The target is a lipoprotein from an unclassified Bacteroidota bacterium.

Target sequence: MRKINLLILLLTLFFTSCTITQEFHFKKNFSGSAKITIDMGTFIDMMAGMDSTGTQSAGLKDSLDFAFEESAEKLEEVGVTNIEYGWQNNDKIMFLSYDFADVEVLNKAMNASDDGNSSFIKNEDNDDHVYFVRNGKTLIYEGVKSQNDSLSSNEMASMKDYYKYKLIFTFDRKVKSLDNPNISLSEDKKKATLSASLFDVIRPEYNSTIKFKLK

Starting nanobody (VHH), numbered sequentially along the chain: QVQLQESGGGLVQAGGSLRLSCAASGRGVSILTMGWFRQAPGKEREFVAAVTLPRNNTYNADSVKGRFTISRDNAKNTVSLQMNSLKPEDTAVYYCAAFGKIKGTFFFLFYWGQGTQVTVSS

Computed backbone of the complex, before any changes:
Amino acid sequence: MRKINLLILLLTLFFTSCTITQEFHFKKNFSGSAKITIDMGTFIDMMAGMDSTGTQSAGLKDSLDFAFEESAEKLEEVGVTNIEYGWQNNDKIMFLSYDFADVEVLNKAMNASDDGNSSFIKNEDNDDHVYFVRNGKTLIYEGVKSQNDSLSSNEMASMKDYYKYKLIFTFDRKVKSLDNPNISLSEDKKKATLSASLFDVIRPEYNSTIKFKLK
Amino acid sequence: QVQLQESGGGLVQAGGSLRLSCAASGRGVSILTMGWFRQAPGKEREFVAAVTLPRNNTYNADSVKGRFTISRDNAKNTVSLQMNSLKPEDTAVYYCAAFGKIKGTFFFLFYWGQGTQVTVSS
């Protein structure tokens, strides 16, 4: 039996195939919309092959439903509007979206995703993270970093290609400049995109700070 | 980092019982689901049972329904699998699994224990 083929097979049995997309749209007055999308398609197909009854897929779907339902309930408290969540593409894509009136509300919304009462692990309080800072036509984004540097280093190295992350900013204003080499800017200068492994993005050494200067 | 610590495996005669336990620990992650998978020699890893928060809904594979009961310890970060009426075909390595979210994000990950052997003799 070929060792490389067996190792790849065993790793795929342990890991999810997942693309997470975060989208932010900013209007000229810096109101806008946010959307997060989790594409579970390949992972759900593999789980269906591992369990002909579909029971493990139902448990995973139930956990995701609770996480997004909890997030939507918290979002109602912080003043966002047009909250939508659900499944798309034959139950392969889960999403949550909302509108925000300003950057202050957006920051509250992004911190509202998690309450400790819904976890098997009772943790200390987490401090709120400041995702966005606005000063006039300058917008600074700071991505979240893992507080646990060592998600198993061997498992992370094996899983990097299965956990993909896409971060998309769209603006009604043109981007005059930005300061992160990991970001691609569209030709019309209204769309900035980062694509990376999720595990790279959450590490402390990854540069996920983006300063946008808008026209 | 999440760690899953399993206990309770061993050798038992057919018709007997075992109780598996798994304790979760870690920081910066909200664990939403815990459960058990198993892998018999020459077979694919298969789902056994899970319990989800906040309502403690339980799910069991058809092959173990009515024989295995998964439960959460309310005061602890532990799930248990009570395994009754054991059959030789239940012989496998049993893996604790957890599904969690990195706090402050929508990043969802699976976490796995090292596994514990359960052997059911005739």

Every structure here is a prediction, and each statement about binding comes from computing on those structures, with nothing measured.

## Step 1: I31E and F110W

With I31E in CDR1 and F110W in CDR3, predicted affinity falls relative to the starting nanobody, which remains the reference. In that design, binder Ile31 rests against target Phe120 and Ile121, while its backbone hydrogen-bonds to target Ser119 and Phe120. Binder Phe110 lies against Phe43 and Leu60 in the target's helices.

The double mutant cannot be placed reliably on the target, so there are no new contacts to read. A carboxylate beside a hydrophobic patch could be costly, and so could a larger ring between helices. This step alone cannot separate the two.

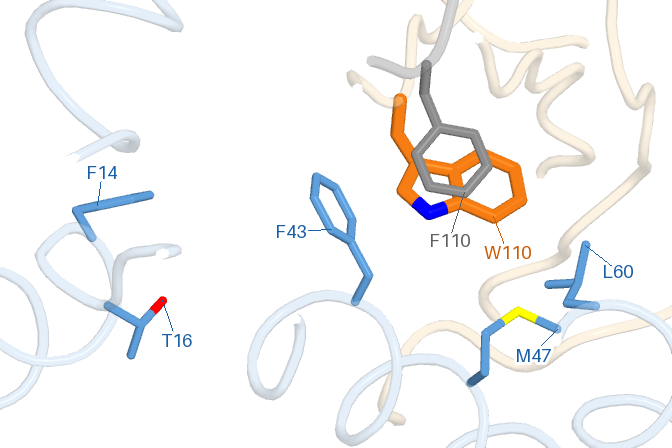
F110W near target Phe43, Met47 and Leu60, with the old side chain in gray, the new one in orange and target residues in blue. Dashes in these pictures mark polar contacts in a single prediction; the text counts only contacts that most of the models share.

## Step 2: P54W

P54W, in CDR2, leaves the modelled interaction about as strong as before. Binder Pro54 touches target Phe66, and the much larger tryptophan meets the same residue without finding another partner. Nearby, target Phe120 loses its backbone hydrogen bond with binder Ile31 and its contact with binder Val51.

Any benefit from the indole may be offset by these losses, or the site may simply offer little reward for extra surface. The reference keeps proline.

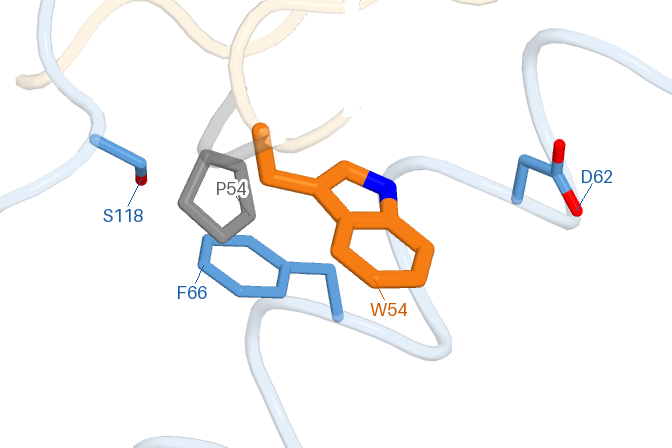
P54W beside target Asp62, Phe66 and Ser118.

## Step 3: L53P

The neighbouring CDR2 mutation L53P makes predicted affinity fall sharply, and it is dropped. Binder Leu53 lies along the target loop formed by Ser118, Ser119 and Phe120. With proline there, the prediction gives no dependable arrangement of the complex.

Proline has a shorter reach than leucine, lacks a backbone NH and restricts the chain's conformation. Lost packing or a reshaped CDR2 could each account for the result.

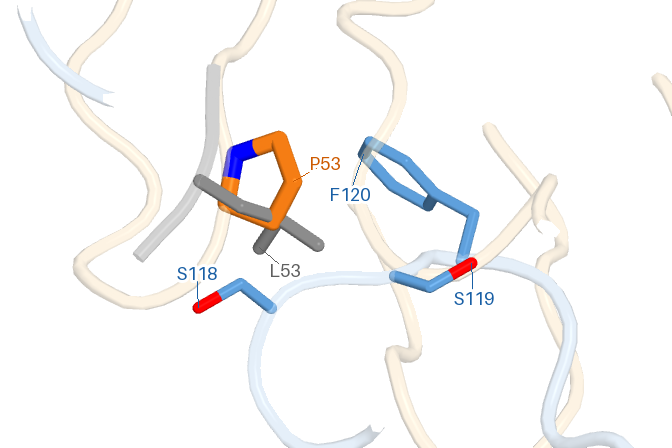
L53P laid onto the reference pose, with target Ser118, Ser119 and Phe120.

## Step 4: I31N

When I31N is made alone in CDR1, the modelled interaction gets much weaker. The binder's isoleucine offers a branched hydrocarbon surface to target Phe120 and Ile121, whereas asparagine offers a polar amide of roughly similar size. The variant's position on the target is too uncertain to assign contacts.

The reference's hydrogen bonds at this position use backbone atoms, which asparagine also has. The likelier loss is therefore the side chain's packing, or its support for the shape of CDR1. Ile31 stays.

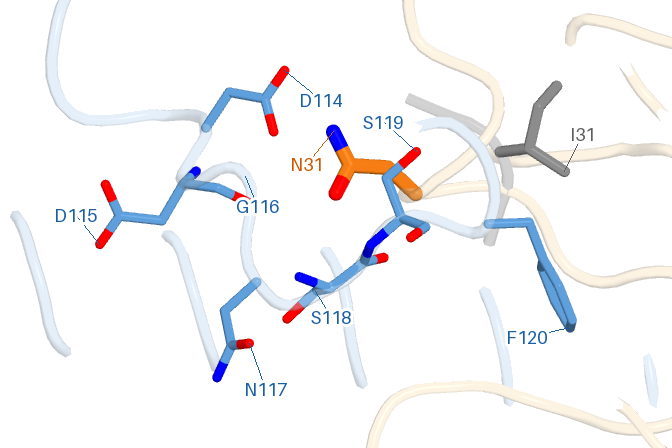
I31N superimposed on the reference pose, beside the target loop from Asp114 to Phe120.

## Step 5: F110W

On its own, the CDR3 mutation F110W leaves predicted affinity essentially level. Binder Trp110 keeps the contact with target Phe43 and trades target Leu60 for Met47. Elsewhere, binder Thr52 reaches target Gly59, binder Tyr111 replaces Gln1 against target Ser150, and binder Lys101 loses its hydrogen bond to the backbone of target Ser113.

This hydrophobic site appears to accept either aromatic ring. That points to I31E as the probable cause of the decline in step 1, in keeping with step 4. The reference retains Phe110.

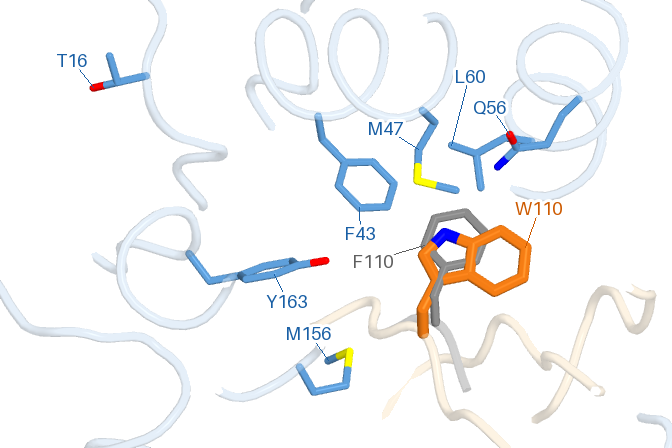
F110W among target Phe43, Met47, Gln56, Leu60, Met156 and Tyr163.

## Step 6: L53R

L53R puts arginine into CDR2, and predicted affinity falls steeply. The binder leucine's fit against target Ser118, Ser119 and Phe120 gives way to a complex with no trustworthy pose, so the reference is unchanged.

Arginine has none of proline's backbone restrictions, so those alone would not explain both results at position 53. The simpler inference is that this spot suits leucine's size and nonpolar shape, which neither a small ring nor a long charged chain reproduces.

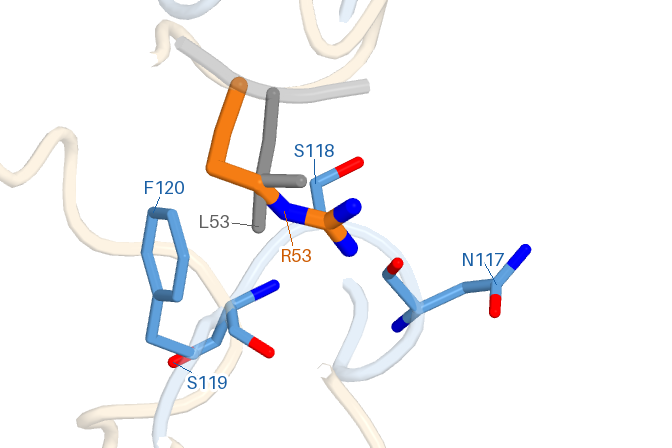
L53R placed on the reference pose, with target Asn117, Ser118, Ser119 and Phe120.

## Step 7: I31L

I31L exchanges the CDR1 isoleucine for its isomer, and the modelled interaction gets far weaker. The reference contacts with target Ser119, Phe120 and Ile121 cannot be followed into the variant, whose docking is unresolved. The mutation is discarded.

Leucine is about as hydrophobic as isoleucine, so polarity cannot be the whole explanation at binder position 31. Glutamate, asparagine and leucine all lack isoleucine's branch at the beta carbon. That branch may set the local packing or loop conformation, although no reliable structure confirms it.

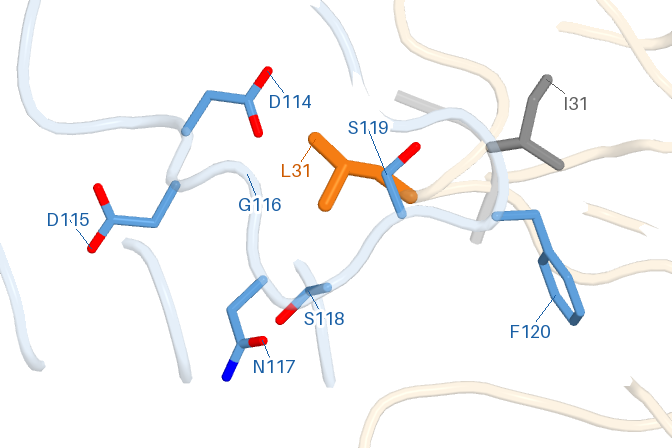
I31L overlaid on the reference pose, next to target residues Asp114 through Phe120.

## Step 8: R27Y and L109I

Pairing R27Y in CDR1 with L109I in CDR3 produces no appreciable change in predicted affinity. Binder Arg27 forms a salt bridge with target Glu124, while Tyr27 instead touches and hydrogen-bonds to target Asn148. Binder Leu109 contacts target Leu151, Tyr163 and Phe199, of which Ile109 keeps only Phe199.

The salt bridge seems replaceable. Both mutations could be neutral, or a gain from one could mask a loss from the other. Neither is carried forward.

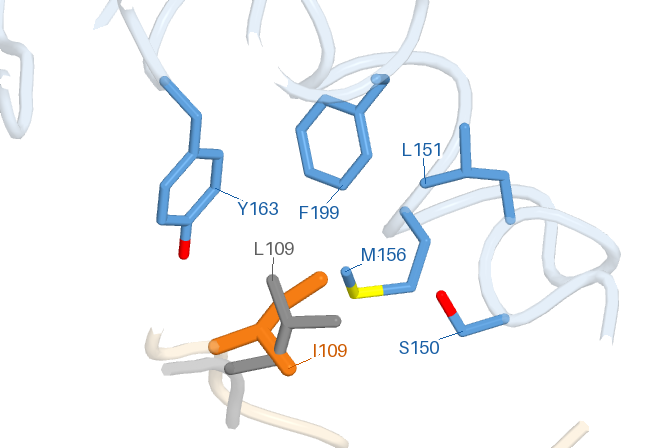
L109I with target Ser150, Leu151, Met156, Tyr163 and Phe199.

## Step 9: V29Y

After V29Y in CDR1, the modelled interaction holds steady. Binder Val29 only grazes target Ser119 and Ile121, and the longer tyrosine reaches target Ser146 to make a hydrogen bond.

A hydrogen bond at the edge of an interface often gains little, because both partners could bond to water instead. That may apply here, and the reference keeps valine.

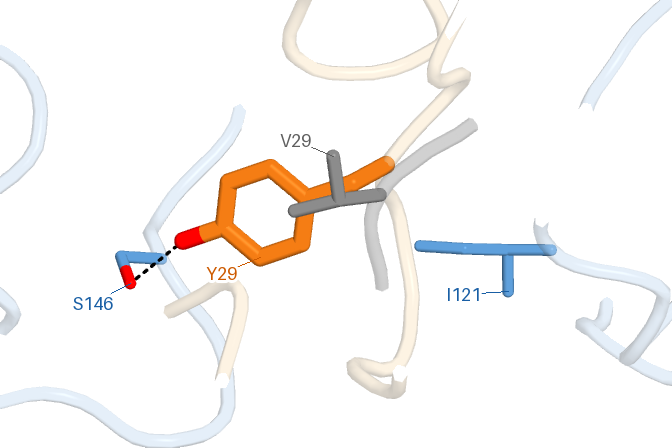
V29Y near target Ile121 and Ser146.

## Step 10: G104N

G104N adds a side chain in CDR3, and predicted affinity rises. Binder Gly104 makes a backbone hydrogen bond to target Tyr131. Asn104 preserves it, adds a backbone hydrogen bond to target Asp114 and uses its amide to bond with the backbone of target Asp127. Binder Ile102 also comes into contact with target Ile202.

These target loops present polar groups, and a short, neutral amide appears well suited to bridging them. Replacing glycine may also reduce the flexibility that CDR3 must give up on binding. This variant becomes the reference.

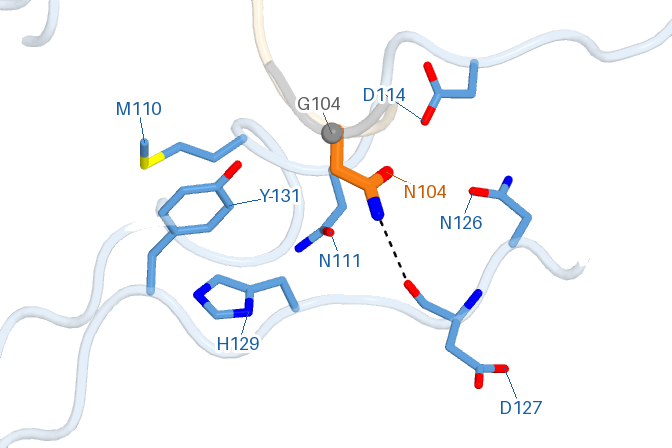
G104N among target Asp114, Asn126, Asp127, His129 and Tyr131.

## Step 11: T33E

With T33E in CDR1, the modelled interaction gets stronger. Binder Thr33 hydrogen-bonds to Ser63 on a target helix, and Glu33 keeps that partner while also lying against target Gly59. Glycine leaves the helix surface open, which probably makes room for the longer side chain.

The surrounding contacts shift as well. Binder Phe47 gains a backbone-to-backbone hydrogen bond with target Met50, binder Thr52 meets target Asp62, and binder Pro54 takes over from Leu53 against target Ser118. Binder Ile31 loses its backbone hydrogen bonds to target Ser119 and Phe120, suggesting that they are not what makes that position so sensitive. T33E joins G104N in the reference.

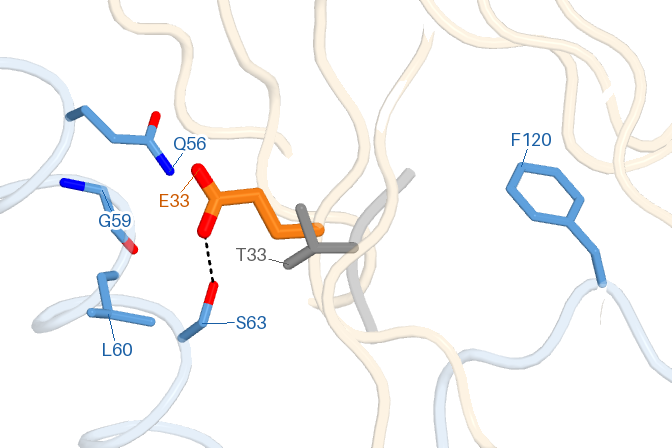
T33E beside target Gln56, Gly59, Leu60, Ser63 and Phe120.

## Step 12: A50Y

The CDR2 mutation A50Y brings a large fall in predicted affinity. Binder Ala50 has only marginal contact with target Gln56. Tyr50 presses against target Gln56 and Gly59 and hydrogen-bonds to the backbone of target Thr55 and Gly59.

Meanwhile, binder Glu33, Thr52 and Tyr59 lose their packing against target Gly59, Asp62 and Ala58, respectively. The ring seems to act as a wedge, making contacts of its own while disturbing its neighbours' fit along the helix. Alanine is retained.

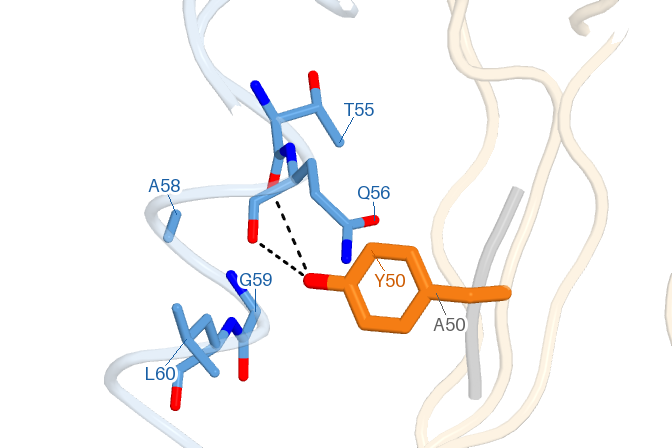
A50Y against target Thr55, Gln56, Ala58, Gly59 and Leu60.

## Step 13: K103R and L109F

K103R and L109F are made together in CDR3, and predicted affinity rises. In the reference, binder Lys103 touches target Asn123 and hydrogen-bonds to the backbone of target Asp125. Arg103 gives up that bond and lies against target Asp114 and Asn123. Binder Leu109 contacts target Tyr163 and Phe199, and Phe109 extends this patch to target Leu198 and Ile202.

Further away, binder Arg45 gains a salt bridge with target Glu155. New hydrogen bonds link the binder's Val2 backbone to target Ser150 and binder Ser30 to target Asp114, while binder Asn104 loses its bond to that aspartate.

The phenyl ring may fill the hydrophobic site more completely, and arginine may suit the acidic loop, but neither mutation is tested alone. Both enter the reference.

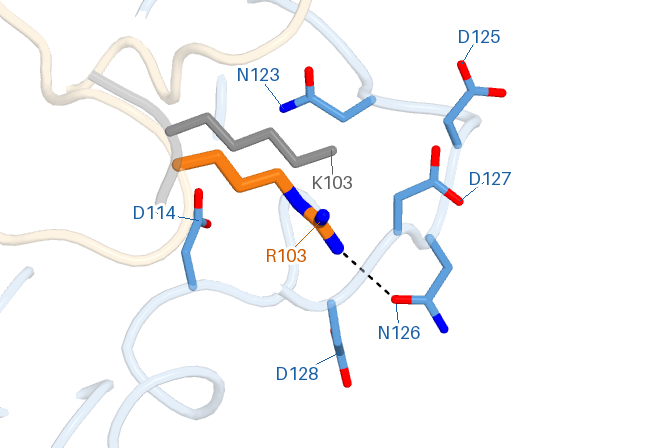
K103R with target Asp114, Asn123, Asp125, Asp127 and Asp128.

## Step 14: I102S and F108L

Combining I102S and F108L in CDR3 makes the modelled interaction much weaker. Binder Ile102 sits against target Ser146 and Ile202, whereas Ser102 has no consistent partner. Binder Phe108 nestles among target Ile38, Leu64, Ala67 and Phe68. Of these, Leu108 keeps only Ile38, though it picks up target Met40 and preserves the backbone hydrogen bond to target Tyr163.

Binder Leu32 and Val51 gain contacts with target Ala67 and Phe120, respectively, but the binder's Val2 hydrogen bond, Glu33 packing and Arg45 salt bridge disappear. Both mutations remove hydrophobic surface, a plausible cause of the decline, although their shares are unknown. Neither is kept.

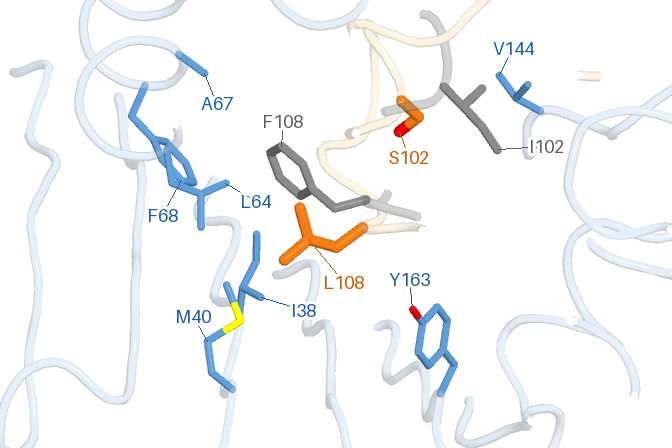
F108L and I102S with target Ile38, Met40, Leu64, Ala67, Phe68 and Tyr163.

## Step 15: S30V

S30V, in CDR1, makes the modelled interaction stronger and is carried forward. Binder Ser30 hydrogen-bonds to target Asp114, while Val30 leans on target Ser119. The binder's Asn104 backbone regains its bond to target Asp114, and binder Gln1 touches target Ser150 as Val2 loses its hydrogen bond there. Binder Ile31 and Thr52 lose their packing against target Phe120 and Gly59, respectively.

Valine may help by adding nonpolar contact and freeing the aspartate for CDR3. With gains and losses so mixed, the contacts do not settle the reason.

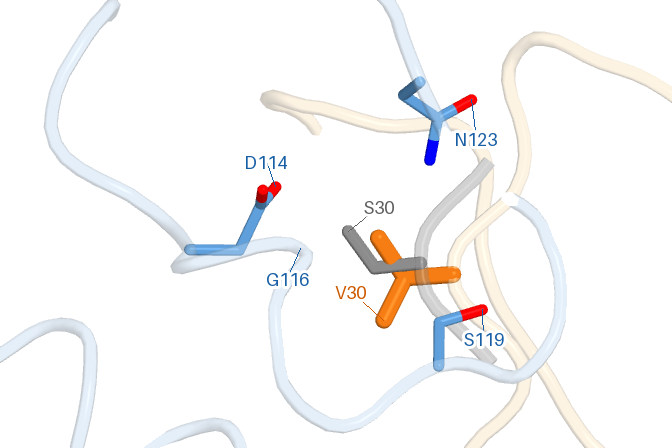
S30V near target Asp114, Gly116, Ser119 and Asn123.

## The resulting design

The best design is the one from step 15, which carries S30V, T33E, K103R, G104N and L109F. Its predicted affinity is far above that of the starting nanobody, and its interface is modelled with confidence.

Final sequence: QVQLQESGGGLVQAGGSLRLSCAASGRGVVILEMGWFRQAPGKEREFVAAVTLPRNNTYNADSVKGRFTISRDNAKNTVSLQMNSLKPEDTAVYYCAAFGKIRNTFFFFFYWGQGTQVTVSS

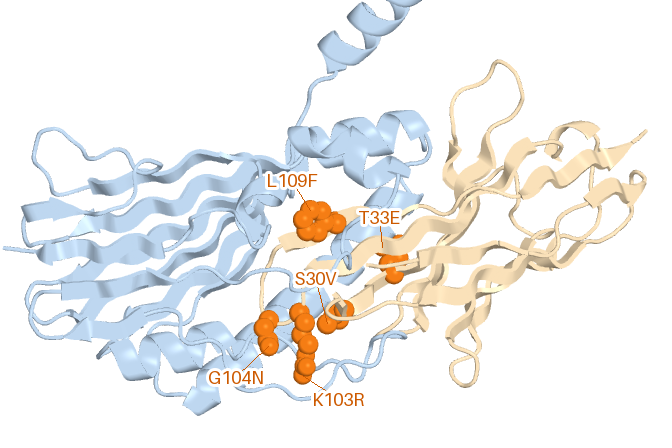
The whole final complex, with the target in pale blue, the binder in pale orange and the side chains that differ from the start as orange spheres.

## What the predictions favor

The predictions favor a run of aromatic residues in CDR3 against the target's hydrophobic helices and strands. Binder Phe106 and Phe108 cover the region around target Ile38 and Phe68, and binder Phe107 and Phe109 meet target Leu198 and Ile202. Binder position 110, facing target Phe43, accepts phenylalanine or tryptophan. Shrinking binder Ile102 and Phe108 together is strongly disfavored.

Beside this patch, the target's acidic loops suit polar and basic partners. Binder Asn104 helps on its own, and binder Lys101 and Arg103 form salt bridges with target Asp114 in the final model. The benefit of Arg103 and Phe109 is established only for the pair.

Along the target loop around Phe120, the models favor keeping binder Ile31 and Leu53, with valine at position 30. Even leucine is a poor substitute at 31, and proline and arginine are best avoided at 53. Against the target helix bearing Gly59 and Ser63, they favor glutamate at binder position 33 and the small alanine at 50, where tyrosine adds contacts of its own yet sharply lowers predicted affinity. Larger aromatics at binder positions 29 and 54 bring no predicted gain.